Interviewer: How does a binder cover a surface where tyrosines and aliphatic side chains lie among charged groups? That is the problem posed by this target, a dinitrogenase iron-molybdenum cofactor protein from an unclassified Candidatus Izimaplasma.

The target is: MAIIMNVKEVKVIAICANDTDTESNVASRFARCEYYTVYNHETLEFTFYKNIAKDEMSGAGGKAAKQISDLNVDVVLVPEVGPKAYDALEAFEIDIYRYTKSYSVRDAVYEFYENNLERVTSFTKKGKH

The starting 87-residue minibinder is: MLEEIKRITEEVVREVGLDPNSEPGKAVQQLLDSIERRTKKLEEIENDPNYPDLDDKEFKINMLYAQIRILTRKLFELLKQVREAAQ

In silico complex, binder last:
């Protein structure tokens, strides 16, 4: 009988953010948000990184995913994710969880640990604008 | 809370005869170790008389409780699967 073991401890979480203040709200975009705020589970500290892909003409999703991967992130919290960003995050073995409310950054992390965020297993961006 | 979690875990391990070197046995130990580390960190922060930012202290305490709750849930799910597999 196969035992399903989900024992991996999530250590580093990236959150799409509008500002360097953890009380401010999570961003409404993944690839073009202002910041990626990184929470370290061991230290319980937030570090703020300006999104280097924000103003890219094309390929922003892949470049954002690369930046996040270089920070050794285990999980990213996103409002939505396009197909290229999804593929890149999956290739980097970064798990994707989706928020649907405008939480503060601190609250989004809390909601993740409370198991209140949806695990994303396919890209979530819908339709044309 | 940590001692109760350990006691329950030891009862199931003994009941099943869980091999500590098996994949499930290693997973049980990893979860216990994580819960213990988080519990010790919680005690350190709660008992620090010189913690400079009380809002930050409260946030970290709340996060540690949430982390311990999730790890404990995972541990009890694993123990349930192990017990069921032995039946």

Designer: It meets that surface with its second and third helices. No binder here has been made or assayed; structures and binding effects alike are predictions. Each mutant is built from and compared with the best design so far, the reference.

Interviewer: Is I70A deleterious to binding?

Designer: No, it is predicted to be highly advantageous, and becomes the reference. On helix 3, alanine still meets target Tyr113, as isoleucine does. Binder Arg69 gains a hydrogen bond to target Tyr110, and binder Arg73 one to the Tyr113 backbone. Less bulk may let the helix settle better.

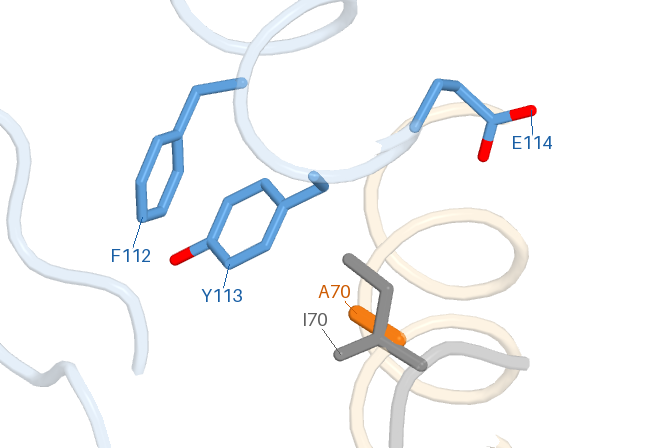
I70A, with the old side chain gray, the new one orange, and target Phe112, Tyr113 and Glu114 blue. These views use one predicted model apiece and draw its polar contacts as dashes; some don't hold up in repeat predictions, and the text doesn't count them.

Interviewer: What would you anticipate from A66F+L78T?

Designer: A large predicted decline. In helix 3, position 66 trades target Tyr110 for Tyr113 and Glu114, while position 78 loses its faint contact with the target's N-terminal loop. The ring may be too bulky, but neither mutation is isolated.

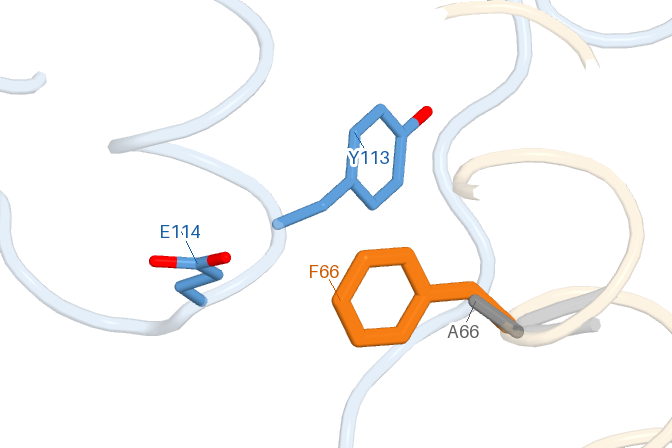
A66F beside target Tyr113 and Glu114, with the old binder laid onto the new pose.

Interviewer: How do you rate Q67G+K74M for affinity?

Designer: Positive, by prediction, so both helix 3 mutations join the reference. Gly67 gives up hydrogen bonds to target Tyr39 and the His41 backbone. Met74 exchanges a hydrogen bond to the target's Lys8 backbone for packing against Val7 and Lys8. Nonpolar contact may compensate, though either mutation could be responsible.

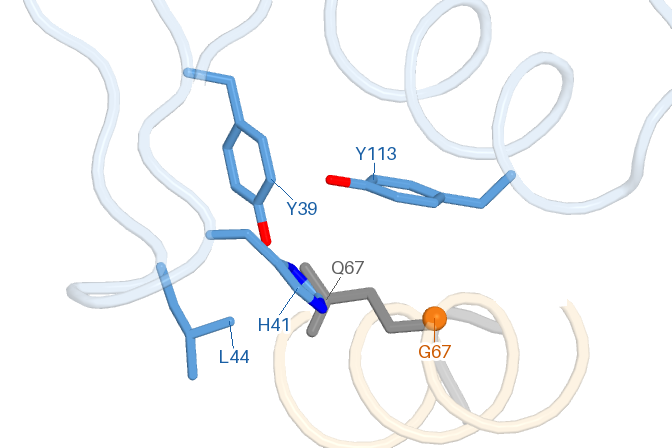
Q67G among target Tyr39, His41, Leu44 and Tyr113.

Interviewer: Does M63V+M74L represent an improvement?

Designer: No, modelled binding is neither better nor worse. Binder Met63, on helix 3, reaches target Tyr39, Val109, Tyr110 and Tyr113; valine keeps Tyr39 and Tyr113. Leu74 only grazes target Lys8. New contacts nearby, including binder Asn62 against Tyr110, may offset the losses.

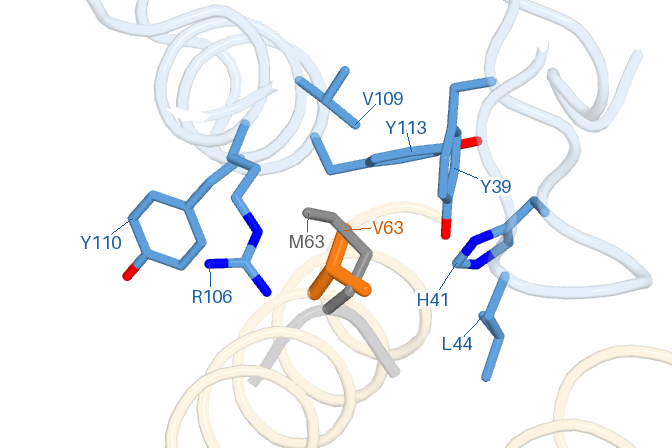
M63V with target Tyr39, Val109, Tyr110 and Tyr113.

Interviewer: Does F59W harm binding?

Designer: No, it is computed to be neutral. Tryptophan keeps this helix 3 position against target Phe46 and Arg106 and adds Tyr39. The site seems to accommodate a larger ring without rewarding it.

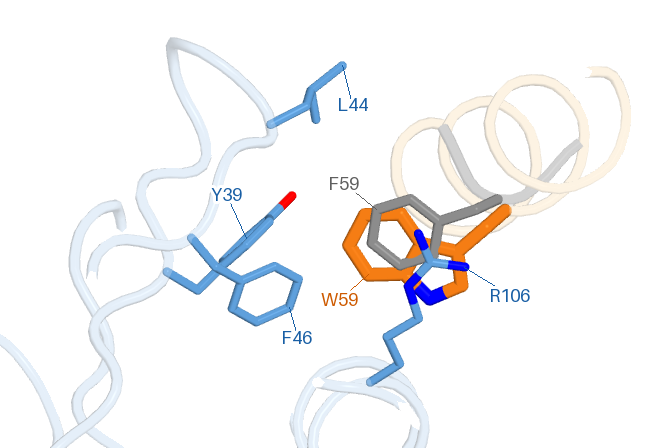
F59W near target Tyr39, Phe46 and Arg106.

Interviewer: What outcome do you expect for R38K?

Designer: A steep drop in predicted binding. On helix 2, arginine forms salt bridges with target Glu9 and Glu42 and rests against His41. Lysine retains Glu42 and His41 but loses Glu9, and binder Arg69 loses its hydrogen bond to target Tyr110. Keeping the charge is evidently insufficient, though these losses need not be the cause.

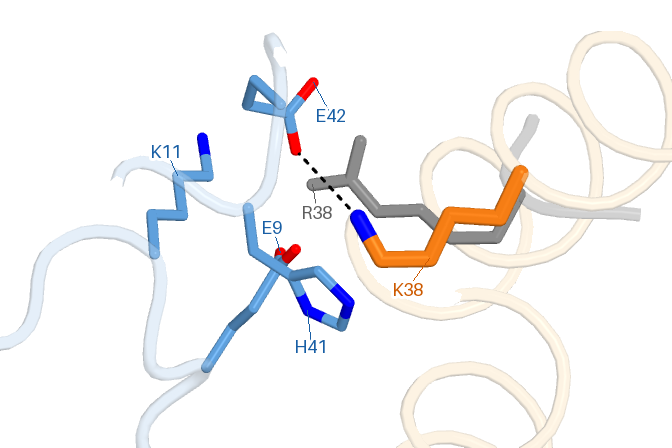
R38K with target Glu9, Lys11, His41 and Glu42.

Interviewer: Is Y51F+M74L positive, negative or null for affinity?

Designer: Null, the prediction suggests. Position 51 lies in a binder loop and makes no lasting target contact with either ring. Leu74 only brushes target Val7 and Lys8, so methionine's closer fit seems dispensable.

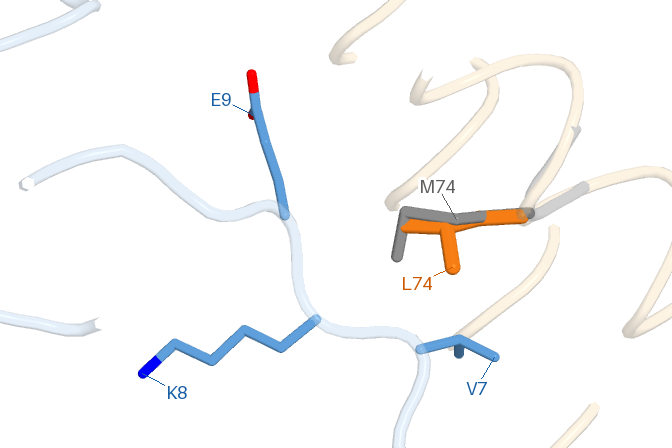
M74L beside target Val7, Lys8 and Glu9.

Interviewer: Is M63V+L71I an improvement?

Designer: No, expected binding is about the same. Val63 again loses target Val109 and Tyr110 while its neighbours gain contacts. At position 71 in helix 3, isoleucine lies against target Glu9 just as its isomer leucine does.

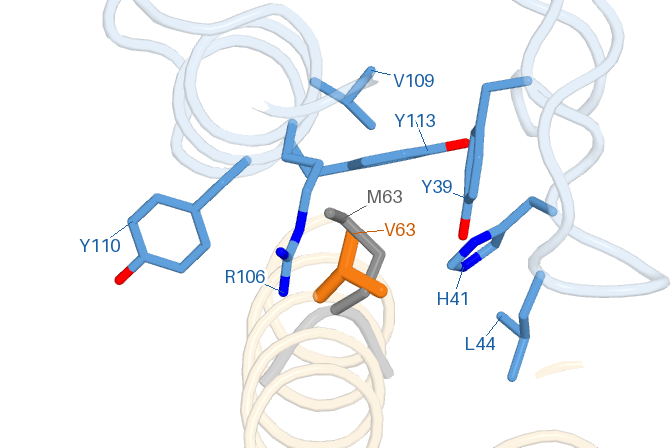
M63V amid target Tyr39, Val109, Tyr110 and Tyr113.

Interviewer: Is A66L+R69M deleterious?

Designer: Yes, severely so in the prediction. Leu66 adds target Tyr113 to alanine's contacts with Tyr110 and Glu114. Uncharged Met69 forfeits arginine's hydrogen bond to Tyr110 and salt bridge to Glu114. Either added bulk or lost polar bonds could be to blame.

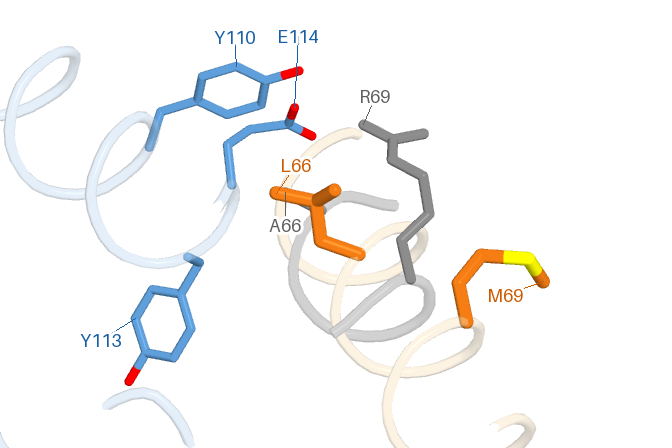
A66L+R69M facing target Tyr110, Tyr113 and Glu114.

Interviewer: What would you anticipate with M63V+L71T?

Designer: Essentially no change in computed binding. Val63 shows the same shortened reach, while the Thr71 hydroxyl replaces leucine's packing with a hydrogen bond to target Glu9. In this pairing, position 71 tolerates a polar side chain.

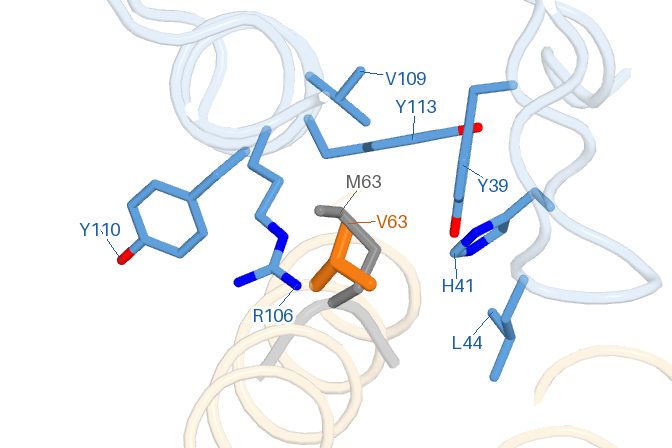
M63V near target Tyr39, Val109, Tyr110 and Tyr113.

Interviewer: Rate M63D+L64V for affinity.

Designer: Strongly negative, as modelled. No reliable bound arrangement emerges, so the new contacts are unknown. Aspartate would put a charge into methionine's largely nonpolar patch, which is probably costly. Shortening binder Leu64, which leans on target Leu44, may contribute too.

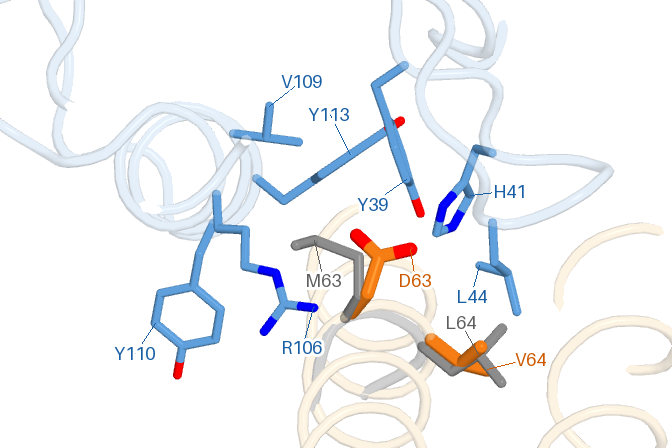
M63D+L64V laid onto the earlier design's pose, with target Tyr39, Leu44, Val109 and Tyr113.

Interviewer: Does R38Q improve binding?

Designer: No, predicted binding holds level. Glutamine loses both salt bridges but hydrogen-bonds to target His41, and binder Gln81 gains a bond to the target's Met5 backbone. These may compensate. Losing the bridge to target Glu9 therefore cannot alone explain the lysine result.

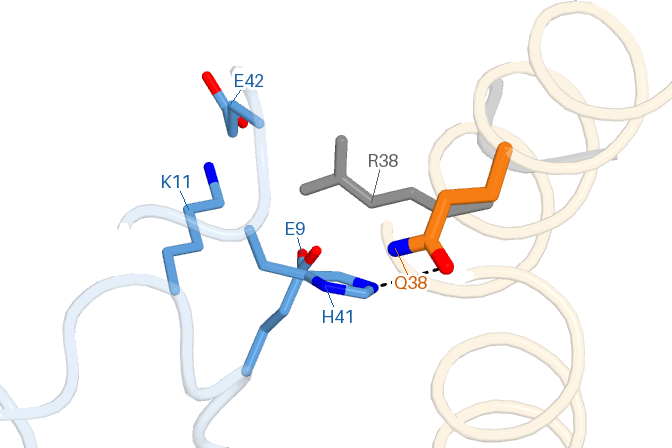
R38Q beside target Glu9, His41 and Glu42.

Interviewer: Is P24E+A66L harmful to binding?

Designer: Yes, the predicted harm is large. On helix 2, Glu24 contacts target Ile3, whereas proline only skims Met1. Leu66 again adds target Tyr113, while binder Arg38 comes away from target His41. Recurrence makes A66L suspect, but this pair cannot settle it.

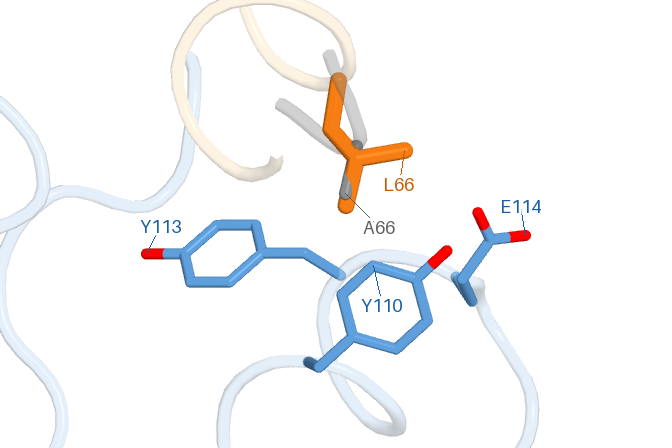
A66L with target Tyr110, Tyr113 and Glu114.

Interviewer: What do you expect from M63F+R73F?

Designer: A sharp decline in modelled binding. Phe63 gains target Phe46 and Arg106 but leaves Tyr113. Phe73 cannot make arginine's hydrogen bond to the Tyr113 backbone, and binder Arg69 loses its bond to target Tyr110. A poorer hold on that target helix is plausible, with the blame unassigned.

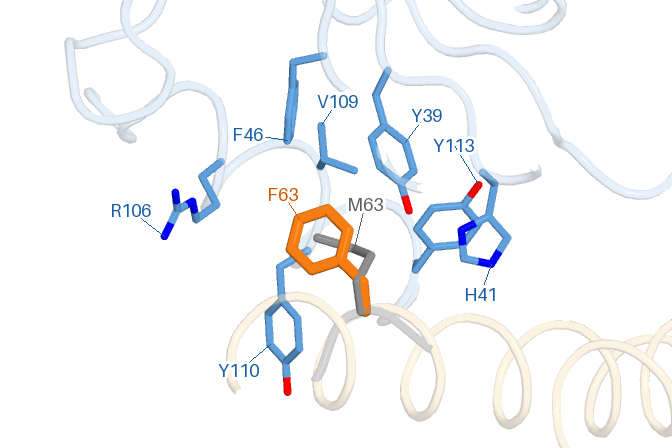
M63F among target Tyr39, Phe46, Arg106, Tyr110 and Tyr113.

Interviewer: How would you rate R37Y?

Designer: Most likely null for predicted affinity. This helix 2 position swaps its salt bridge with target Glu42 for a hydrogen bond, and no longer holds a positive charge near target Lys11. Lost attraction and relieved repulsion may cancel.

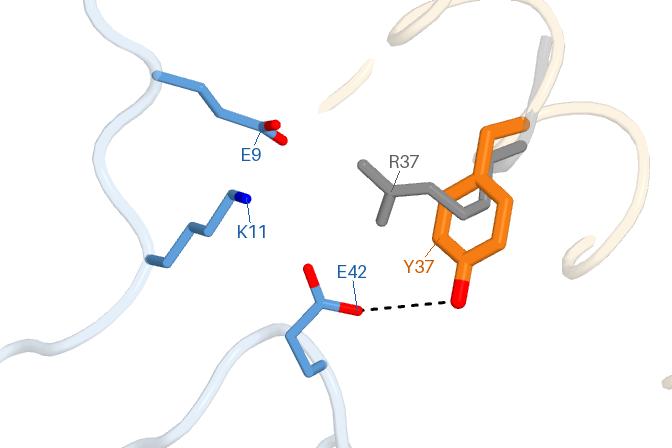
R37Y near target Glu9, Lys11 and Glu42.

Interviewer: Does R38H+R73K represent an improvement?

Designer: No, a predicted regression. His38 stays against target His41 and hydrogen-bonds to Glu42, without arginine's salt bridges. Lys73 loses the bond to the target's Tyr113 backbone and merely grazes Asn115. Either mutation could account for the decline.

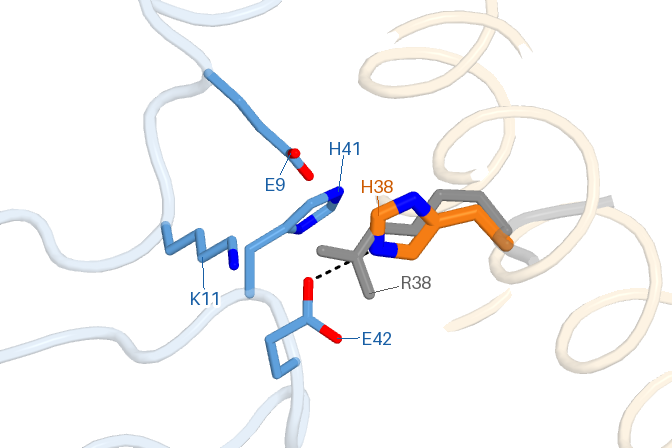
R38H with target Glu9, His41 and Glu42.

Interviewer: Is A66L deleterious on its own?

Designer: Yes, it is predicted to be very damaging, enough to account for both earlier pairs containing it. Leucine adds target Tyr113, yet binder Arg38 again leaves target His41. I infer that bulk here shifts the binder and spoils the fit elsewhere.

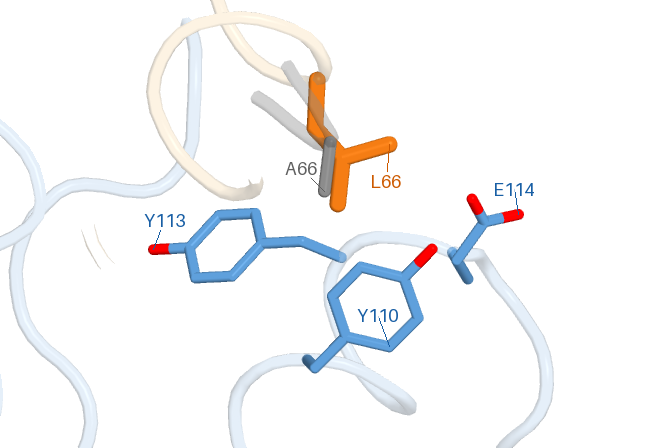
A66L facing target Tyr110, Tyr113 and Glu114.

Interviewer: Which design is best overall?

Designer: I70A+Q67G+K74M, predicted to bind far better than the start, with a confidently modelled interface.

Its sequence is: MLEEIKRITEEVVREVGLDPNSEPGKAVQQLLDSIERRTKKLEEIENDPNYPDLDDKEFKINMLYAGIRALTRMLFELLKQVREAAQ

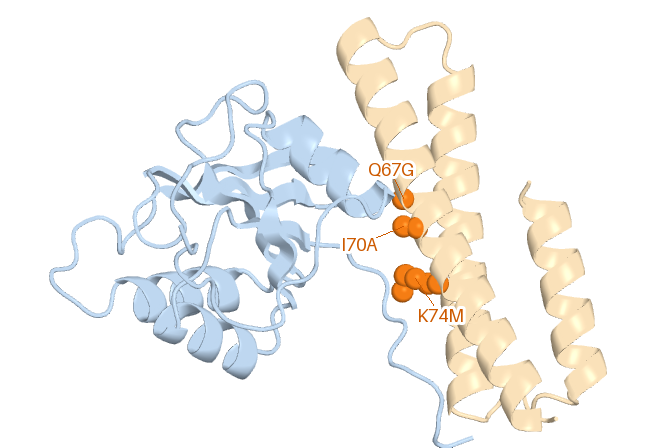
The final complex, target pale blue and binder pale orange, with the side chains changed by I70A+Q67G+K74M as orange spheres.

Interviewer: What does this target want from a binder?

Designer: The predictions favor nonpolar side chains at binder positions 59, 63 and 64, covering the target's tyrosines, Phe46 and Leu44, and alanines at 66 and 70 against its helix bearing Tyr110 and Tyr113. Binder Arg69 and Arg73 add polar bonds there, though neither is varied alone. Gly67 and Met74 are favored as a pair, with leucine tolerated at 74.

On binder helix 2, facing the target's glutamates, arginine or tyrosine suits position 37, and arginine or glutamine suits 38. The predictions argue against bulk at 66 and lysine at 38 and, less certainly because the mutations come paired, against aspartate or phenylalanine at 63 and replacing Arg73.